The target was Immunity protein 51 of a polymorphic toxin system, from Cocleimonas.

Target sequence: MSNNFDPCVIEKSPINGNFTLWLSEQEGIVEWLEQKHQHSQGNIWHGIIRAFYETRELSLSDYYIEPEGDVFVAYTKTESIANSMATVILELLEKKSLMLEMADYAEKHGYF

Starting minibinder: DEERRRRLRAALERFAERSIIRMAELIIMLVRLEAEEHHHHHSRRRRRRRRRGIIQRFRVLKKRLARALAELAAQ

Co-folded model of the target and the binder:
Amino acid sequence: MSNNFDPCVIEKSPINGNFTLWLSEQEGIVEWLEQKHQHSQGNIWHGIIRAFYETRELSLSDYYIEPEGDVFVAYTKTESIANSMATVILELLEKKSLMLEMADYAEKHGYF
Amino acid sequence: DEERRRRLRAALERFAERSIIRMAELIIMLVRLEAEEHHHHHSRRRRRRRRRGIIQRFRVLKKRLARALAELAAQ
């Protein structure tokens, strides 16, 4: 339970010990948003996540976010920091109204 | 100016280095994923998504690295 964030993947780097949180291409609302905003899915997720964190006065300073095409990618120094964002992603995947609300916020603020 | 060029070159070099490390990580993750197929019962669908994602990330990083190296060569 605590270490299962499917479809998010969290892996420890075998090279430097840092963590990578990543999410492969998803179907559903995010596909529609990708087409609407003419952006890769990784960038759509970045904008939505920025909106989520900003509206809750949460900082993204502990994340290095660098989407890789349709894959969302965030690098972190600790597992707990990666787990926190994975939890946010899972909530957004579960709650369509929340995802759409964050997408509206992101569009209005030029995060796409 | 000379300082601006030095900063740009250093940034490109750091980016290329990070990209190489990320690509190495992805290769290791792919090897580990393939080994898991021999030892565990995993969802076929979940494994396909992870493999596809690893390959996709590798391709993007390869393109970014090639671009950075071309930029460095033009310096």
């Amino acid at each position: 339970m605590s270490n299962n964030f499917d479809p998010c993947v969290i892996e420890k780097s075998p090279i430097n010990g840092n963590f990578t949180l990543w999410l492969s291409e998803q179907e559903g609302i995010v596909e529609w948003l990708e087409q609407k905003h003419q952006h890769s899915q990784g960038n759509i997720w970045h904008g939505i996540i920025r909106a989520f964190y900003e509206t809750r006065e949460l900082s993204l300073s502990d994340y290095y976010i660098e989407p890789e095409g349709d894959v969302f990618v965030a690098y972190t120094k600790t597992e707990s920091i990666a787990n926190s964002m994975a939890t946010v992603i899972l909530e957004l995947l579960e709650k369509k109204s929340l995802m759409l609300e964050m997408a509206d916020y992101a569009e209005k603020h030029g995060y796409f | 100016d000379e300082e601006r060029r030095r900063r740009l070159r250093a940034a490109l070099e750091r980016f290329a280095e990070r990209s190489i490390i990320r690509m190495a990580e992805l290769i290791i993750m792919l090897v580990r994923l393939e080994a898991e197929e021999h030892h565990h019962h995993h969802s076929r669908r979940r494994r396909r998504r992870r493999r596809r994602g690893i390959i996709q990330r590798f391709r993007v990083l390869k393109k970014r690295l090639a671009r950075a190296l071309a930029e460095l060569a033009a310096q």

All structures and binding outcomes here were computed, and none was measured experimentally.

## Variant 1: R18K, M29I, R46Q

In the starting binder, Arg18 hydrogen-bonded to target Tyr64, Met29 lay against target Glu11, and Arg46 formed a salt bridge with target Asp6. With these edits, engagement with the target likely intensified, and the variant became the parent, the design on which further edits were made.

Ile29 still touched target Glu11, while Lys18 and Gln46 made little contact. On the binder's first helix, Glu25 gained contact with target Pro14, and Ile28 with target Ile15. Closer seating of this helix may have outweighed the lost polar bonds.

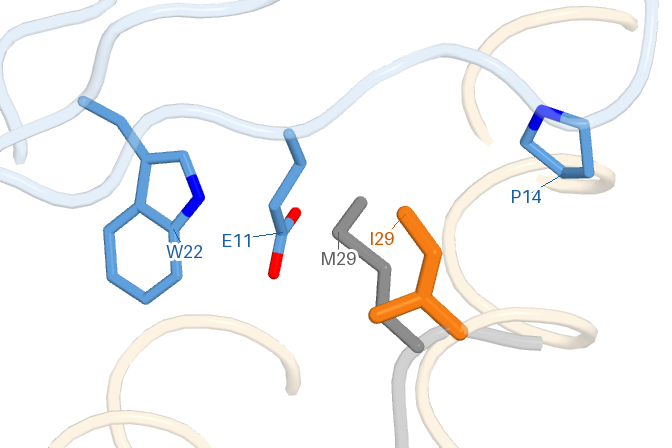
M29I beside target Glu11, Pro14 and Trp22, with the old side chain gray, the new one orange and target residues blue. Dashes in these pictures mark polar contacts in a single prediction; the text goes by what most predictions agree on, which may be fewer bonds.

## Variant 2: Q46S, I54K, R57K, L61V

On the binder's second helix, Gln46 grazed target Asp6, Ile54 met target Trp22, and Leu61 met target Glu68. Arg57 lay across the target's Trp22, Val71 and Val73 while bonding to its Glu68 and Tyr75. By the model's reckoning, this variant was a far weaker binder than the parent.

No reliable pose emerged. Lysine keeps arginine's charge but lacks its flat, hydrogen-bonding guanidinium group, one possible cause among several.

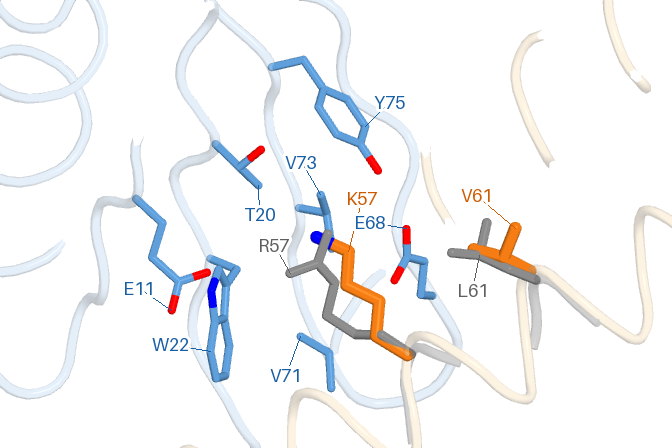
R57K and L61V overlaid on the parent's pose, near target Trp22, Glu68 and Tyr75.

## Variant 3: R22L, I29V, R49Q, L61H

Binder Arg22 had paired with target Glu66 and rested against target Tyr64 and Tyr75, while Arg49 paired with target Asp6. Ile29 and Leu61 touched target Glu11 and Glu68, respectively. When these edits were introduced, the predicted complex was much weaker.

The binder could not be placed with confidence. Removing arginines that faced acidic residues plausibly cost electrostatic attraction.

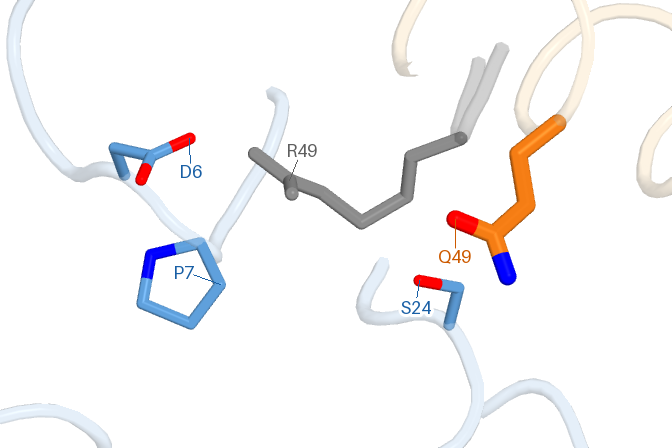
R49Q overlaid on the parent's pose, near target Asp6, Pro7 and Ser24.

## Variant 4: R22N, Q56M, R57K

These edits replaced Gln56, which touched target Val71, and the arginines paired with target Glu66 and Glu68. Applied to the parent, they yielded a far looser binder in the prediction.

Its placement was uncertain. Asparagine is short and neutral, so it probably could not replace Arg22, although R57K was also a suspect.

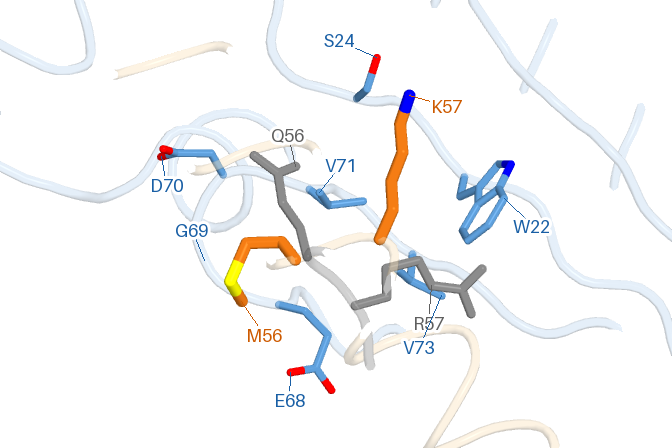
R57K and Q56M with target Trp22, Glu68 and Val71.

## Variant 5: F15K, I29K, R57P

Binder Phe15 had brushed target Glu66, Ile29 had touched target Glu11, and Arg57 had reached between target Trp22 and Glu68. After the edits, the binder was expected to hold on much more loosely than the parent.

There was no dependable pose to inspect. Proline cannot supply arginine's contacts and, lacking a backbone amide hydrogen, may also have disrupted the second helix.

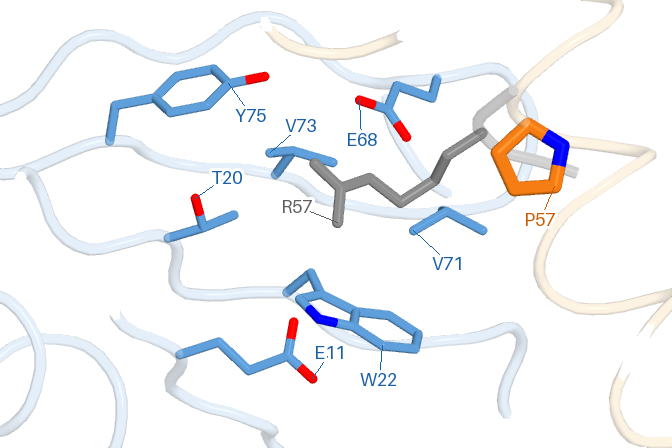
R57P with target Trp22, Glu68, Val71 and Val73.

## Variant 6: E25L, Q46I, I54T, R57M

The binder's Glu25 had hydrogen-bonded to target Ser13, Gln46 lay near target Asp6, and Ile54 and Arg57 both contacted target Trp22. For this variant, predicted binding deteriorated sharply.

No convincing arrangement was found. Leucine cannot make glutamate's side-chain hydrogen bond, nor methionine arginine's salt bridge, so hydrophobic bulk was perhaps a poor substitute for these polar groups.

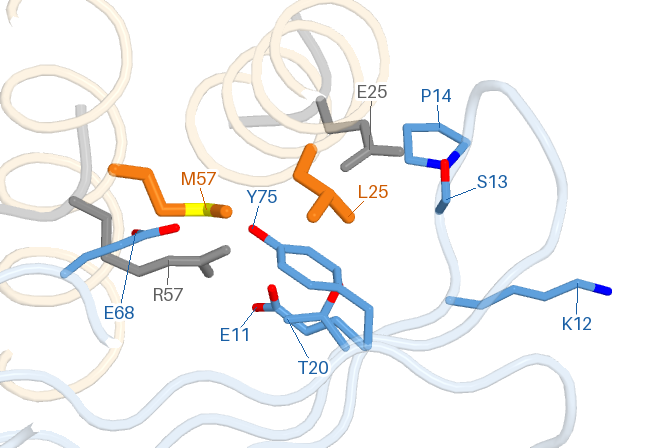
R57M and E25L overlaid on the parent's pose, near target Ser13, Pro14 and Glu68.

## Variant 7: R49K, R57K, L61N, R64K

Binder Arg49, Arg57 and Arg64 had formed salt bridges with target Asp6, Glu68 and Glu66, respectively, and Leu61 also touched target Glu68. This variant's modelled engagement with the target faded greatly.

The pose was unresolved even though net charge was preserved. Charge alone therefore seemed insufficient: arginine's shape, Leu61's packing or both probably mattered.

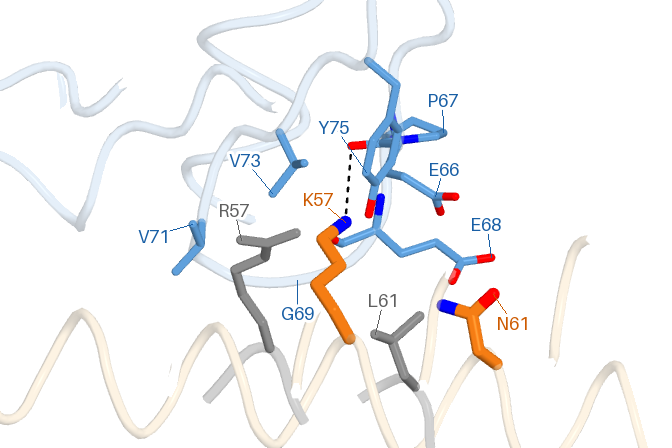
R57K and L61N with target Glu66, Glu68 and Tyr75.

## Variant 8: K18R, I54Y

In the parent, still variant 1, Lys18 had no stable partner and Ile54 rested on target Trp22. By the model's reckoning, the edited design was a stronger binder, and it became the parent.

Arg18 regained its hydrogen bond to target Tyr64. Tyr54 kept the contact with target Trp22 and hydrogen-bonded to target Glu11, whose salt bridge shifted from binder Arg50 to Arg57. A ring tipped with a hydroxyl suits neighbouring aromatic and acidic residues, but either edit could have supplied the gain.

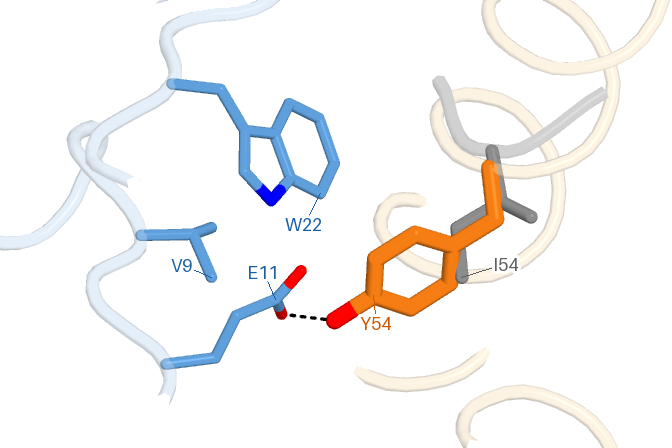
I54Y with target Val9, Glu11 and Trp22.

## Variant 9: R18L, R49K, Y54H

Binder Arg18, Arg49 and Tyr54 had made polar bonds to target Tyr64, Asp6 and Glu11, respectively. With these edits introduced, the computed complex was weaker.

His54 kept tyrosine's partners, but Leu18 and Lys49 only skimmed the target, and target Glu11 switched back from binder Arg57 to Arg50. The bonds lost at binder positions 18 and 49 offered the simplest explanation.

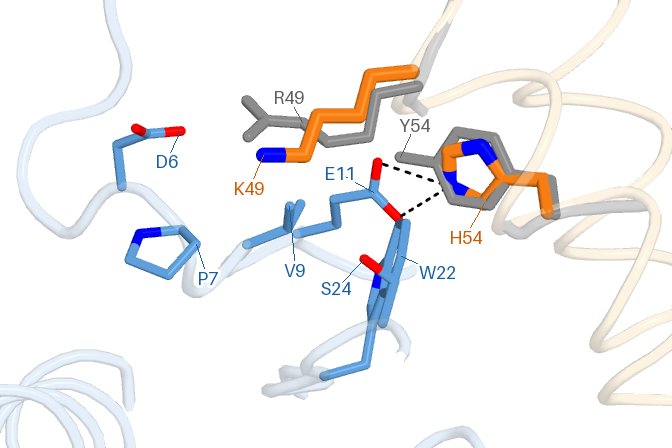
Y54H and R49K with target Asp6, Glu11 and Trp22.

## Variant 10: R18K, L61E

Binder Arg18 had bonded to target Tyr64, and Leu61 had leaned on target Glu68. Together, the edits yielded what was predicted to be a far looser binder.

No trustworthy pose remained. Because variant 1 had tolerated Lys18, suspicion fell on Glu61, whose negative charge would be expected to repel target Glu68.

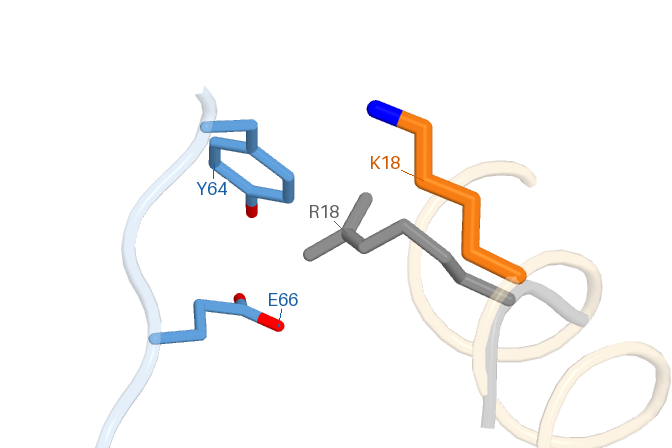
R18K with target Tyr64 and Glu66.

## Variant 11: E17G, R50I, V60A

Binder Glu17 had no lasting target contact, Arg50 touched only target Val9, and Val60 touched target Glu68. After these edits, the modelled binder held on more tightly, and it became the parent.

Ile50 nestled against target Met1, Val9 and Trp22, Ala60 still reached target Glu68, and Arg64 regained a salt bridge with target Glu66. The nonpolar patch probably suited isoleucine better than an arginine that had lost its acidic partner, though R50I was never tested alone.

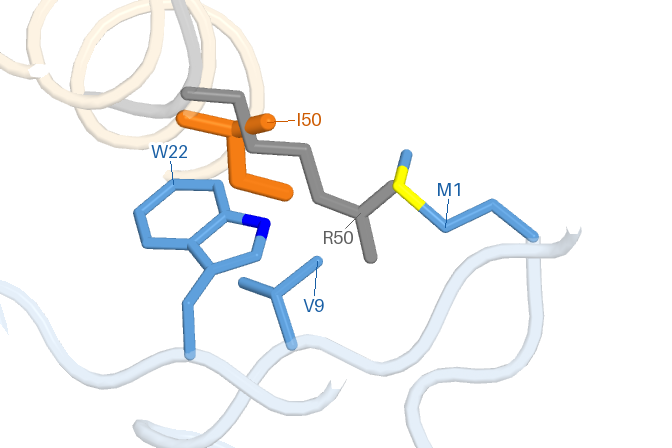
R50I with target Met1, Val9 and Trp22.

## Variant 12: I28F, I29K, Q46Y, G53I

Binder Ile28 had contacted target Pro14 and Ile15, and Ile29 target Glu11 and Pro14. Gln46 now hydrogen-bonded to target Asp6, while Gly53 scarcely reached target Trp22. For this variant, computed binding deteriorated severely.

Phe28 kept its predecessor's partners, Lys29 paired with target Glu11, and Ile53 met target Trp22 and Ser24. However, Tyr46 lost contact, and salt bridges from Arg18 to target Glu66 and from Arg49 to target Asp6 disappeared. The added bulk may have made new contacts at the expense of more useful ones.

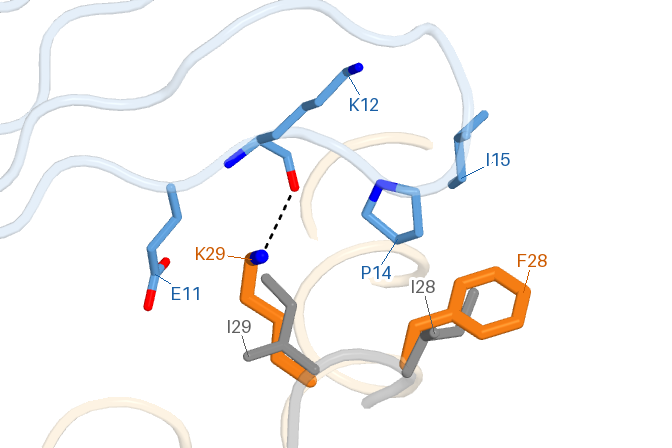
I29K and I28F with target Glu11, Pro14 and Ile15.

## Variant 13: H39S, H42R, Y54R

In the binder's connecting loop, His39 had no regular target partner and His42 touched target Met1. Tyr54 spanned target Glu11 and Trp22. This variant's engagement with the target was predicted to fade sharply.

The model settled on no clear pose. As in variant 2, position 54 carried a positive charge, which perhaps fitted poorly beside binder Arg57, but the loop edits could also have contributed.

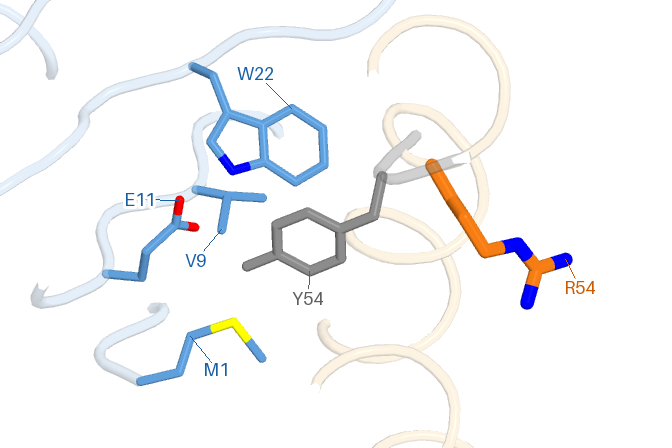
Y54R overlaid on the parent's pose, near target Val9, Glu11 and Trp22.

## Variant 14: E25N, A60Y

Binder Glu25 had bonded to target Ser13 and lain along target Pro14 and Ile15, while Ala60 sat against target Glu68. By the model's reckoning, this variant bound far more weakly than the parent.

Without a credible pose, the cause stayed open. Asparagine may have been too short to reach target Ser13, or tyrosine too large for a site that had accepted valine and alanine.

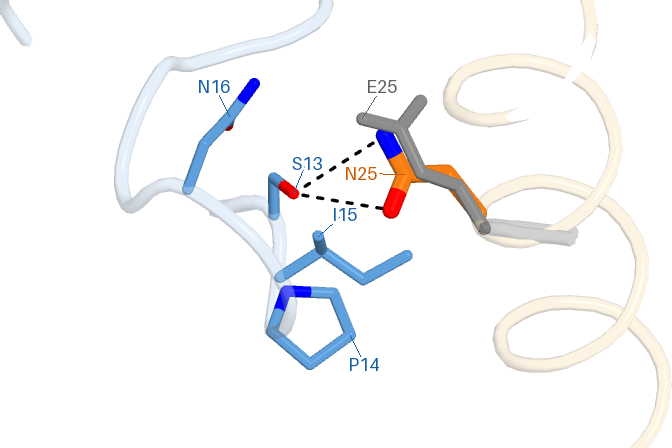
E25N with target Ser13, Pro14 and Ile15.

## Variant 15: R6E, I29S, Q56A

Binder Arg6 had no persistent target contact, Ile29 touched target Glu11 and Pro14, and Gln56 touched target Val71. When the edits were introduced, the predicted complex was about as tight as before, and the parent was retained.

Ser29 and Ala56 made only glancing contacts, and binder Ile21 replaced Ile28 against target Ile15. The larger side chains at positions 29 and 56 thus appeared dispensable.

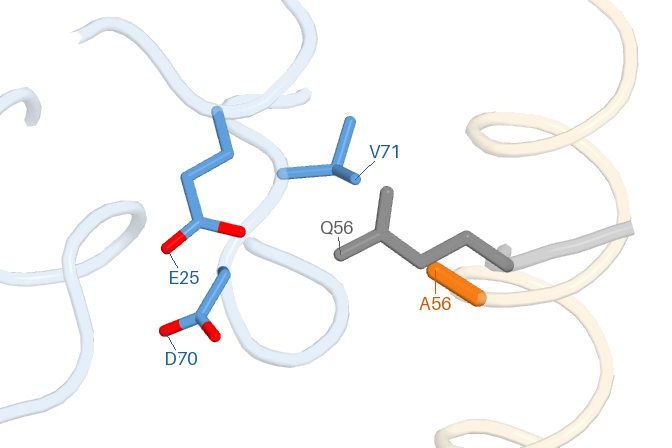
Q56A with the target's Glu25, Asp70 and Val71.

## Variant 16: D1P, F15M, I29S, H41R

Binder Asp1 had no stable target partner, Phe15 grazed target Glu66, Ile29 touched target Glu11 and Pro14, and His41 hydrogen-bonded to the backbone of target Met1. These edits yielded a tighter binder in the model and were carried forward.

From the loop, Arg41 kept the backbone bond and also lay against target Met1. Pro1, Met15 and Ser29 made little or no contact, and binder Ile21 again met target Ile15. Because I29S had appeared in variant 15 without a net gain, Arg41's added packing was a plausible but unproven contributor.

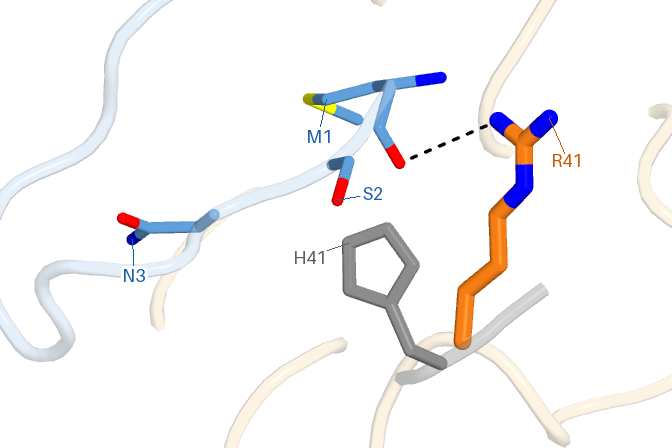
H41R with target Met1, Ser2 and Asn3.

## Variant 17: R22W, Q56I

Binder Arg22 had rested against target Tyr64 and Tyr75, hydrogen-bonding to the latter and pairing with target Glu66. Gln56 now only brushed the target's Glu25 and Val71. After these edits, the binder was expected to hold on more loosely than the parent.

Trp22 of the binder still contacted the tyrosines, and Ile56 met target Val71. However, Arg22's polar bonds were gone, as was Arg18's salt bridge to target Glu66. Packing apparently could not make up for them.

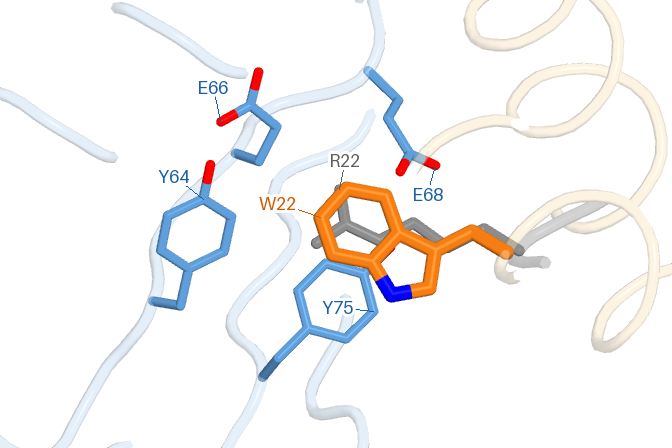
R22W with target Tyr64, Glu66 and Tyr75.

## Variant 18: R7E, R41H, Y54I

Binder Arg7 had no consistent target contact, Arg41 held target Met1, and Tyr54 contacted target Glu11 and Trp22. For this variant, predicted binding persisted roughly unchanged, so the parent stayed.

His41 lost contact and Ile54 touched only target Trp22. New hydrogen bonds from Ser29 to target Glu11 and from Arg57 to target Tyr75 may have compensated. Neither Arg41 nor Tyr54 seemed essential in this setting.

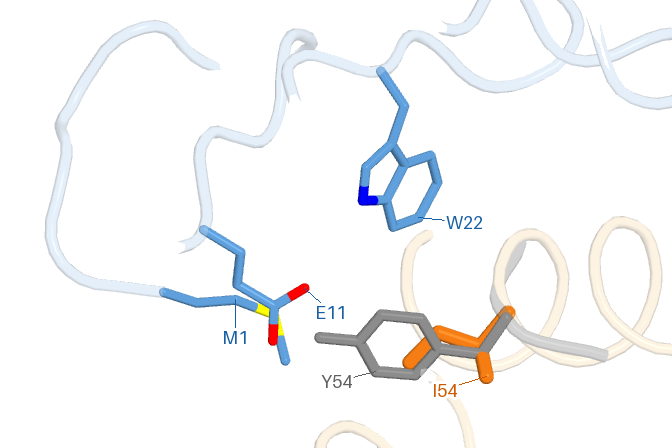
Y54I with target Met1, Glu11 and Trp22.

## The final design and the target's preferences

Variant 16 was the best design overall, predicted to bind far better than the start and with a confidently modelled interface. It carried D1P, F15M, E17G, M29S, H41R, R46Q, R50I, I54Y and V60A.

Final sequence: PEERRRRLRAALERMAGRSIIRMAELIISLVRLEAEEHHHRHSRRQRRRIRRGYIQRFRALKKRLARALAELAAQ

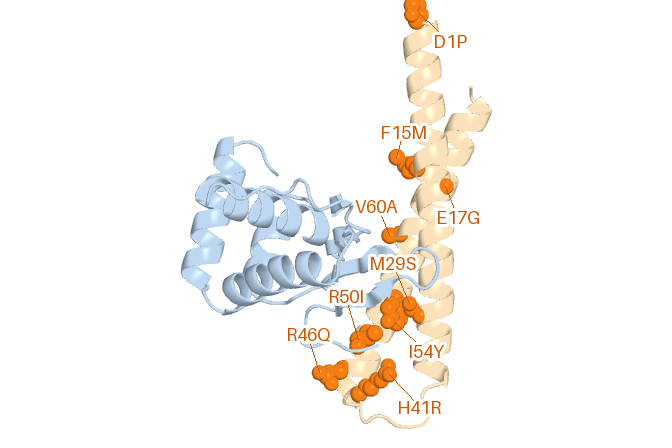
The whole final complex, with the target pale blue, the binder pale orange and side chains that differ from the start as orange spheres.

The predictions favored a binder that met the target's acidic residues with arginines: Arg18, Arg22 and Arg64 around target Glu66, Arg49 at target Asp6, and Arg57 between target Trp22 and Glu68. Support was strongest for binder Arg22 and Arg57, since every variant replacing either fared worse, although always alongside other edits.

They also favored isoleucine at binder position 50 and tyrosine or isoleucine at 54, covering the patch around target Trp22, with a small residue at 60 and leucine at 61 against target Glu68. Along the target's Ser13 to Ile15 stretch, the favored designs kept a hydrogen-bonding Glu25 flanked by Ile21 and Ile28. Binder positions 29 and 56 tolerated small side chains, and 41 accepted arginine or histidine.

The predictions argued against swapping interface arginines wholesale for lysine, and against proline in the second helix, an acid at 61, a positive charge at 54, or added bulk that came at the cost of salt bridges.